# Editing an antibody against a Campylobacter concisus colicin immunity protein

The target is a colicin immunity domain-containing protein from Campylobacter concisus.

Target sequence: MSYNNFLELMNDFVNNKISADIYQTYFFKLLHDDNEFFDKYYDIMQDLFYDVEEYCSNKQLRNDGEIDEYELKNSTINTLKLIRIQE

Starting antibody Fv, numbered sequentially along each chain: VH: EVQLVQSGAEVKKPGESLKISCKGSGYFFTIYWIGWVRQMPGKGLEWMGDIKIHSSETTYSEKFKVQVTISADKSISTAYLQWSSLKASDTAMYYCARIRHRIQGGSTIYMDYWGQGTLVTVSS VL: DIVMTQTPLSLSVTPGQPASISCRSSQSLVNSDGNNLLHWYLQKPGQSPQLLIYKASDRFSGVPDRFSGSGSGTDFTLKISRVEAEDVGVYYCSQTYEYPLTFGQGTKVEIK

Predicted complex (target, then binder):
Amino acid sequence: MSYNNFLELMNDFVNNKISADIYQTYFFKLLHDDNEFFDKYYDIMQDLFYDVEEYCSNKQLRNDGEIDEYELKNSTINTLKLIRIQE
Amino acid sequence: EVQLVQSGAEVKKPGESLKISCKGSGYFFTIYWIGWVRQMPGKGLEWMGDIKIHSSETTYSEKFKVQVTISADKSISTAYLQWSSLKASDTAMYYCARIRHRIQGGSTIYMDYWGQGTLVTVSS
Amino acid sequence: DIVMTQTPLSLSVTPGQPASISCRSSQSLVNSDGNNLLHWYLQKPGQSPQLLIYKASDRFSGVPDRFSGSGSGTDFTLKISRVEAEDVGVYYCSQTYEYPLTFGQGTKVEIK
């Protein structure tokens, strides 16, 4: 499984095709490789990035300020909405 | 581990140029901003300016706007603070700090991780 | 420019006792979303500053829970419930509500 497109990655996560752990992994991979989509929607994607960075799957290890998979999904849904409005 | 490593201490004479560096590691350098803060001997902290790494957009304190240049090189994850002509009054400790900028919640910024500082001594 | 005024400027505390530092801004730091853009830093002797509290009351990662921030608008407080030897240094409040970003003059905390 691989992704080369942020929009595809975000849609697969919100449609339950991939786990939050897989979503976080490929989000960082896409960001590491430079991405025109991220640059185009930089401010919106920057906010989403912080939520992806703060995601922690293990409830017992989760610190204050870290978020669960449902919070991350809601953030991703809101990001997709904001991107559609800006277009 | 997030780290900001600054270039070493400098001893300079008035009129000389200087460029000090701040190298970020352990995080996605282009997502964050870098701010520069001056601390004169025995004094408090003064914000000098910052740079949005992604766009290279800079914001300067009016006090420092014509005295220094802030820049960055994304390819080596490094920000710079530069003087074209140092004065004795530039003798101070200079810190870089990573700035987190969140748009949601009303465009908030704050400095979360700081470099170790670069002592600049300018003596005639 | 927003002026940040700290009181006291110096504080000498017996280990294990509480400490309280006040920061007052010359204008409200509450943004349109209700966030207070006021932050607290500690500069330990010989070290760079470190973030303790952001947005008035949010504790930064790794900061002990004996540190707490409170207040809103123009009046903010940093509290240390039980001062330890490692808490000595200069505490600064800072606003990021508008440019230029400004700091308070600092509060030096010492152990007596």
């Amino acid at each position: 499984m691989s992704y080369n497109n942020f929009l595809e990655l975000m849609n697969d996560f919100v449609n339950n095709k991939i786990s939050a752990d897989i979503y976080q992994t490929y989000f960082f991979k896409l960001l590491h490789d430079d991405n025109e989509f991220f640059d185009k929607y930089y401010d919106i994607m920057q906010d989403l990035f912080y939520d992806v960075e703060e995601y922690c799957s293990n409830k017992q290890l989760r610190n204050d300020g870290e978020i669960d998979e449902y919070e991350l999904k809601n953030s991703t849904i809101n990001t997709l909405k904001l991107i559609r409005i800006q277009e | 581990e997030v780290q900001l490593v600054q270039s070493g201490a400098e001893v300079k004479k008035p009129g000389e140029s200087l460029k000090i560096s701040c190298k970020g590691s352990g995080y996605f350098f282009t997502i964050y901003w870098i701010g520069w803060v001056r601390q004169m001997p025995g004094k408090g902290l003064e914000w000098m300016g910052d740079i949005k790494i992604h766009s290279s957009e800079t914001t300067y304190s009016e006090k420092f706007k014509v005295q220094v240049t802030i820049s960055a090189d994304k390819s080596i994850s490094t920000a710079y603070l530069q003087w074209s002509s140092l004065k004795a009054s530039d003798t101070a400790m200079y810190y870089c700090a990573r700035i987190r900028h969140r748009i949601q919640g009303g465009s908030t910024i704050y400095m979360d991780y700081w470099g170790q500082g670069t002592l600049v001594t300018v003596s005639s | 420019d927003i002026v940040m005024t700290q009181t006291p400027l110096s504080l000498s505390v017996t280990p294990g006792q509480p400490a309280s530092i006040s920061c007052r801004s010359s204008q409200s730091l509450v943004n349109s979303d209700g966030n207070n853009l006021l932050h607290w830093y500690l500069q330990k002797p010989g070290q760079s500053p470190q973030l303790l509290i952001y947005k008035a009351s949010d504790r930064f990662s790794g900061v002990p829970d004996r540190f707490s921030g409170s207040g809103s608008g123009t009046d903010f407080t940093l509290k240390i419930s039980r001062v330890e030897a490692e808490d000595v240094g200069v505490y600064y409040c800072s606003q990021t509500y508008e440019y230029p970003l400004t700091f308070g003059q600092g509060t030096k905390v010492e152990i007596k």

All structures and binding outcomes here are computational estimates, and none has been measured.

Variant 1. Q: How does heavy-chain R102N affect the bound state? A: It is predicted to destabilise it. In CDR-H3, the arginine rests against target Y50 and forms salt bridges with target D51 and E54. Neutral asparagine keeps only the tyrosine contact, and heavy-chain R100 also loses its bridge to target E53. Lost charge pairing is the likely cost.

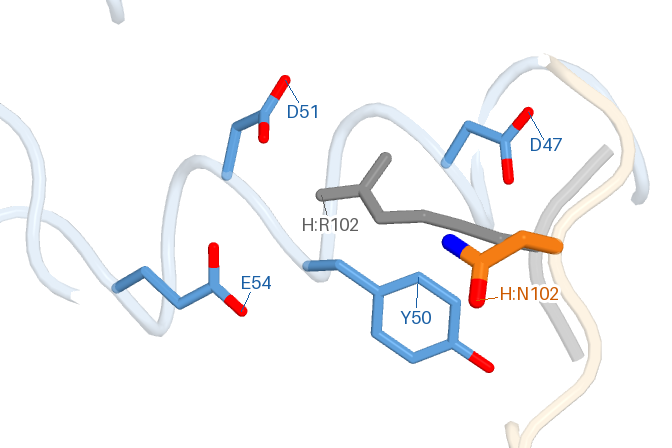
Heavy-chain R102N, with the old side chain in gray, the new one in orange, and target D47, Y50, D51 and E54 in blue. Dashes in these pictures mark polar contacts in a single prediction; the text follows the consensus of the predictions, so the two can differ.

Variant 2. Q: Can I order heavy-chain R100F+R102L and expect to keep binding? A: No, predicted binding drops sharply. Together these arginines pair with target D51, E53 and E54, an acidic patch that hydrophobic replacements probably suit poorly. The variant cannot be placed reliably on the target, so its contacts are unknown.

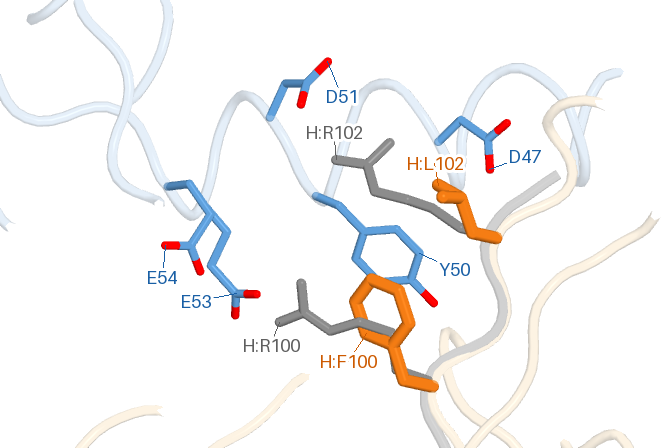
Heavy-chain R100F+R102L with target D47, Y50, D51, E53 and E54.

Variant 3. Q: Does heavy-chain R100K improve the fit to the target? A: Yes, modelled binding improves. Lysine retains the contact with target Y50 and the bridge to target E54, giving up the one to target E53. Meanwhile, the backbone of heavy-chain I31 gains a hydrogen bond to target Y50. A smaller charged group may let its neighbours settle better. This variant becomes the parent sequence, on which further edits are made.

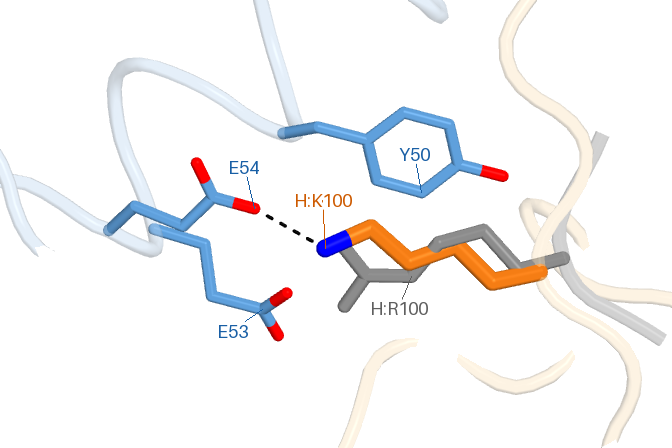
Heavy-chain R100K with target Y50, E53 and E54.

Variant 4. Q: In short, what is the expected effect of heavy-chain F28N? A: It is expected to diminish binding. This CDR-H1 phenylalanine nestles among target F28, L31, H32 and F49, of which asparagine reaches only the last. Heavy-chain Y32 also loses contact with target F49. A small polar side chain seems a poor match for this largely aromatic patch.

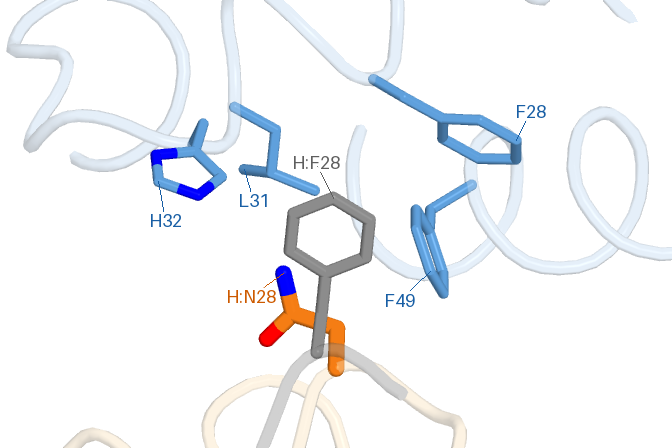
Heavy-chain F28N with target F28, L31, H32 and F49.

Variant 5. Q: What does heavy-chain K100F do to the bound state? A: The modelled complex is destabilised. Phenylalanine still lies against target Y50 but cannot pair with target E54. Heavy-chain R102 loses its own bridge to that glutamate, and heavy-chain I31 loses its bond to target Y50. Packing alone appears insufficient here.

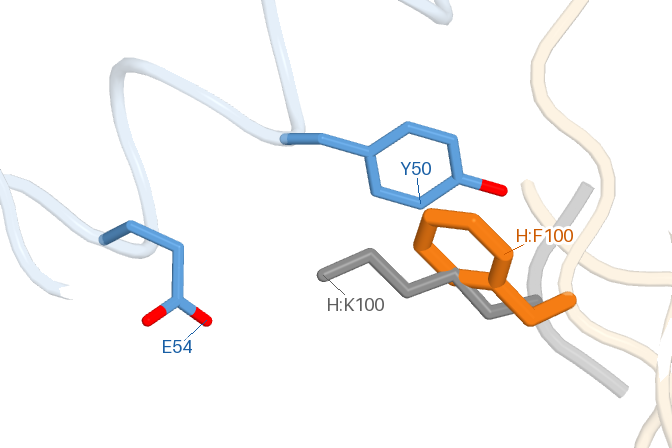
Heavy-chain K100F with target Y50 and E54.

Variant 6. Q: Can I order heavy-chain K100N+H101M and keep binding? A: No, binding is predicted to fall. Asparagine touches target Y50 but forfeits the bridge to target E54, while methionine preserves the backbone hydrogen bonds to target Q46 and Y50. New contacts, including a bridge from heavy-chain K52 to target D43, apparently fail to compensate. The missing charge is a plausible cause, though the two edits are not separated.

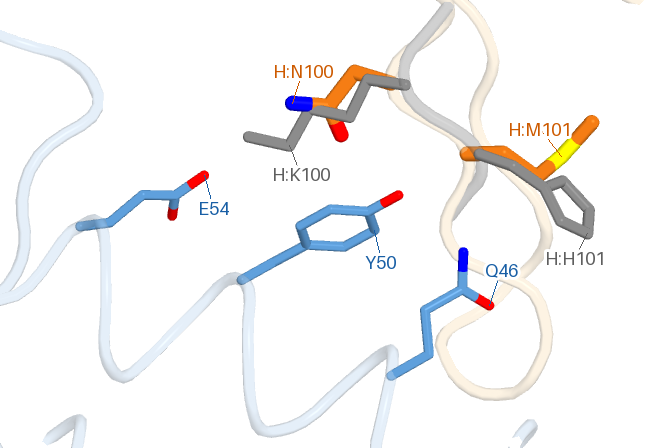
Heavy-chain K100N+H101M with target Q46, Y50 and E54.

Variant 7. Q: Does heavy-chain F28T+I31S improve complementarity? A: No, computed binding is far worse. The original CDR-H1 pair covers target F28, L31, H32, F38, F49 and Y50. With the small polar replacements, the antibody docks differently: threonine hydrogen-bonds to target D43, and serine to target Y42, D43 and D47. These bonds seem a poor exchange for buried hydrophobic surface.

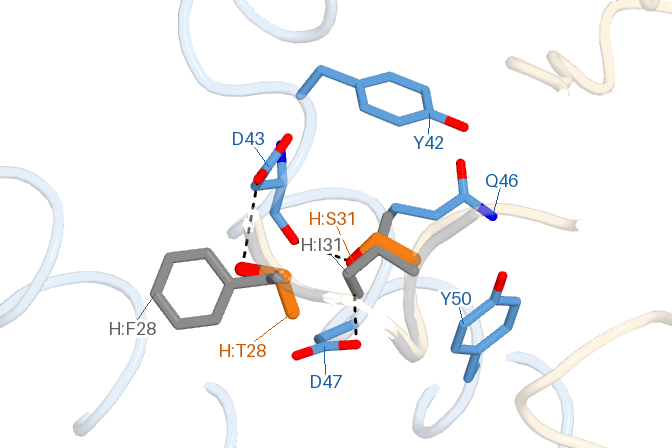
Heavy-chain F28T+I31S, with the old binder overlaid on the new pose, beside target Y42, D43, Q46, D47 and Y50.

Variant 8. Q: Briefly, what should heavy-chain H54M+R102K do to binding? A: It is expected to weaken it greatly. In CDR-H2, methionine stays against target Y42 but lacks histidine's hydrogen bond to target D39. Lysine keeps the bridge to target D51 while losing arginine's contacts with target Y50, E54 and the D47 backbone. Arginine's broad, flat tip may matter beyond its charge, but either edit could contribute.

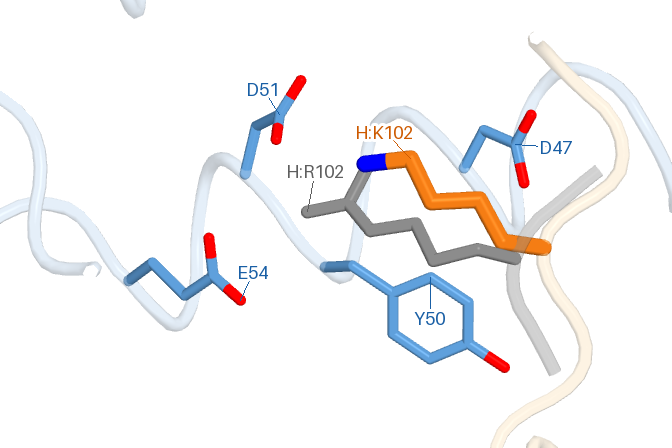
Heavy-chain R102K with target D47, Y50, D51 and E54.

Variant 9. Q: How would you characterise the impact of light-chain Y97L? A: The predicted stability of the complex is essentially unaltered. Neither tyrosine nor leucine makes a lasting contact with the target from this CDR-L3 position, which fits the outcome. The parent sequence stays as it is.

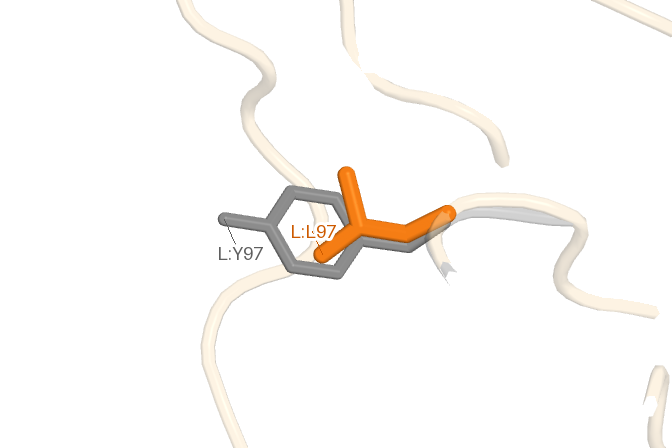
Light-chain Y97L, with no target residue near enough to draw.

Variant 10. Q: Can I order heavy-chain F28S and count on similar binding? A: No, modelled binding declines. Like asparagine, serine touches target F49 but lets go of target F28, L31 and H32. Heavy-chain Y32 again parts from target F49. The shared pattern suggests that the large ring both fills this patch and helps position the rest of its loop.

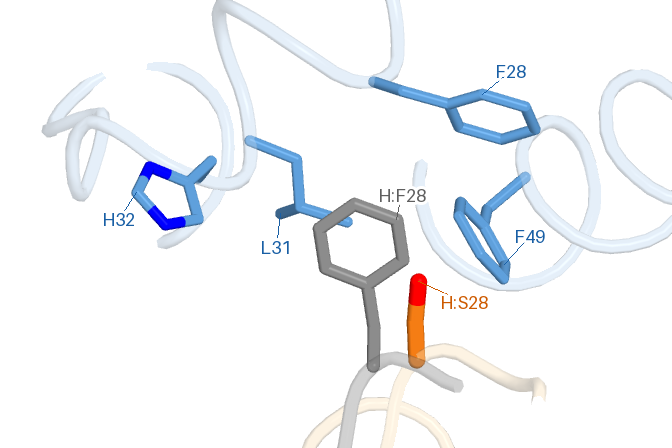
Heavy-chain F28S with target F28, L31, H32 and F49.

Variant 11. Q: Does light-chain R59K make for a better interface? A: No, predicted binding is about the same. Either positive side chain can bridge from CDR-L2 to D64 in a target loop. A hydrogen bond between light-chain S61 and target N63 disappears at little apparent cost. The edit is not kept.

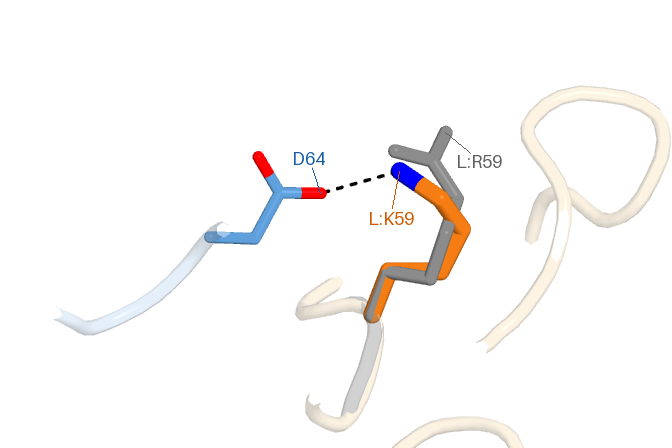
Light-chain R59K with target D64.

Variant 12. Q: What is the expected effect of heavy-chain S55D + light-chain Y97L? A: The pair is expected to enhance binding. Neither position touches the target consistently, before or after, so direct contacts do not explain the gain. Elsewhere, heavy-chain K52 gains a bridge to target D43 and heavy-chain I103 meets target Q46. The light chain loses a hydrogen bond to target N63 and a bridge to target D64, which light-chain D58 now approaches. Since light-chain Y97L alone changes little, the CDR-H2 aspartate probably helps indirectly, alone or with the leucine. Both edits join the parent sequence.

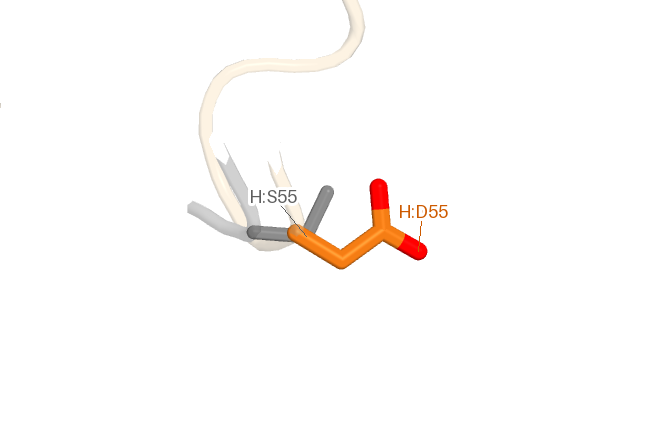
Heavy-chain S55D, with no target residue near enough to draw.

Variant 13. Q: How does the bound state respond to heavy-chain Y32N? A: It is predicted to be strongly destabilised. This CDR-H1 tyrosine lies against target F49 and Y50 and hydrogen-bonds to target E53. Asparagine engages only target Y50, and heavy-chain K52 loses its bridge to target D43. New polar contacts elsewhere apparently cannot replace a side chain that offers both a ring and a far-reaching hydroxyl.

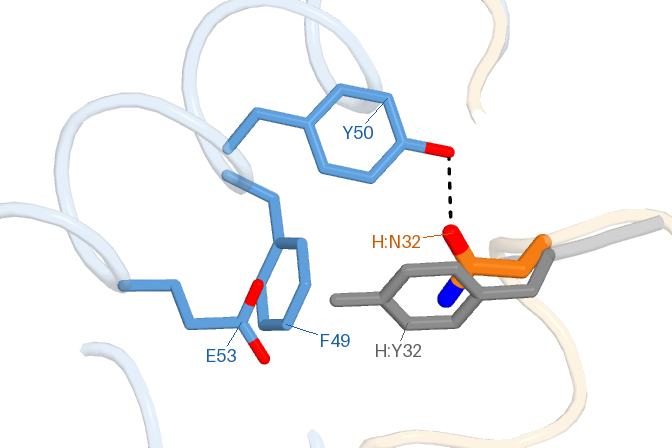
Heavy-chain Y32N with target F49, Y50 and E53.

Variant 14. Q: Can I order heavy-chain R102I and retain binding? A: No, computed binding falls steeply. Isoleucine maintains contact with target Y50 but loses the bridges to target D51 and E54 and the hydrogen bond to the target D47 backbone. The bridge from heavy-chain K52 to target D43 goes too. As with asparagine, a neutral residue probably leaves the acidic patch short of a partner.

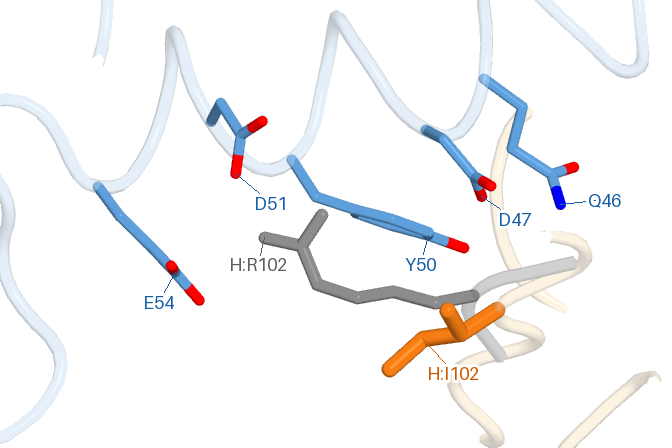
Heavy-chain R102I with target Q46, D47, Y50, D51 and E54.

Variant 15. Q: Does light-chain D58I improve complementarity? A: Yes, predicted binding improves. The CDR-L2 aspartate sits against target D64, putting two negative charges together. Isoleucine keeps the contact and presumably relieves the repulsion. Packing also grows between light-chain R59 and target D64, heavy-chain I31 and target Q46, and heavy-chain R102 and target D47, although two backbone hydrogen bonds are lost. The edit joins the parent sequence.

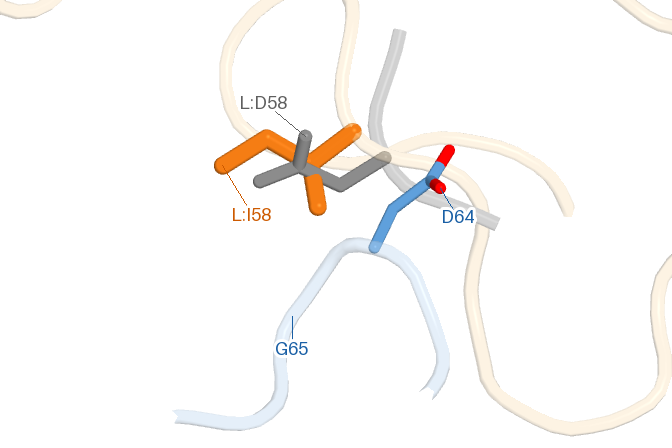
Light-chain D58I with target D64 and G65.

Variant 16. Q: In brief, what should heavy-chain I31V+I103H do to binding? A: It is expected to have little effect. The shorter valine loses target L31 but preserves isoleucine's other contacts. In CDR-H3, histidine keeps the contact with target D43 and the backbone bond to target D47, and swaps packing against target Q46 for a hydrogen bond. Most interactions survive, which may explain the tolerance. Neither edit is kept.

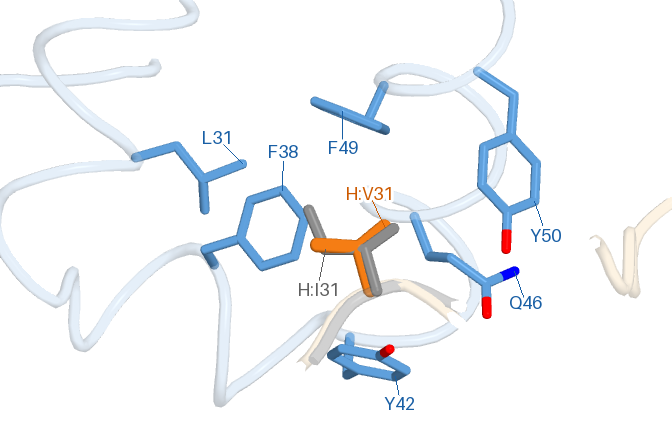
Heavy-chain I31V with target L31, F38, Y42, Q46, F49 and Y50.

The best design carries heavy-chain R100K+S55D and light-chain Y97L+D58I. Its interface is modelled with confidence, and its predicted binding is far better than the starting antibody's.

Final sequence: VH: EVQLVQSGAEVKKPGESLKISCKGSGYFFTIYWIGWVRQMPGKGLEWMGDIKIHDSETTYSEKFKVQVTISADKSISTAYLQWSSLKASDTAMYYCARIKHRIQGGSTIYMDYWGQGTLVTVSS VL: DIVMTQTPLSLSVTPGQPASISCRSSQSLVNSDGNNLLHWYLQKPGQSPQLLIYKASIRFSGVPDRFSGSGSGTDFTLKISRVEAEDVGVYYCSQTLEYPLTFGQGTKVEIK

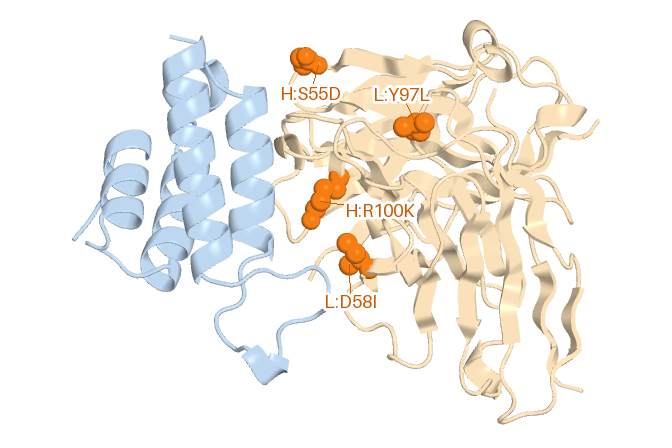
The final complex, with the target in pale blue, the binder in pale orange and side chains that differ from the start as orange spheres.

What does this target want from a binder? The predictions favour an interface carried mainly by CDR-H1 and CDR-H3 against the target's helices. Heavy-chain F28 and Y32 supply aromatic rings for the surface around target F49 and Y50. Heavy-chain position 31 adds a branched hydrophobic side chain, with valine tolerated in the one pairing tried. Facing target D51 and E54, the predictions favour positive charge: lysine at heavy-chain position 100 and arginine at 102. Heavy-chain I103 and Q104 hold target D47 through their backbones.

At the rim, the models prefer an uncharged isoleucine at light-chain position 58 and accept arginine or lysine at 59. They also favour heavy-chain D55 together with light-chain L97, for reasons that remain unclear. The things to avoid are small polar residues in place of the CDR-H1 rings, neutral residues at heavy-chain positions 100 and 102, and a negative charge beside target D64.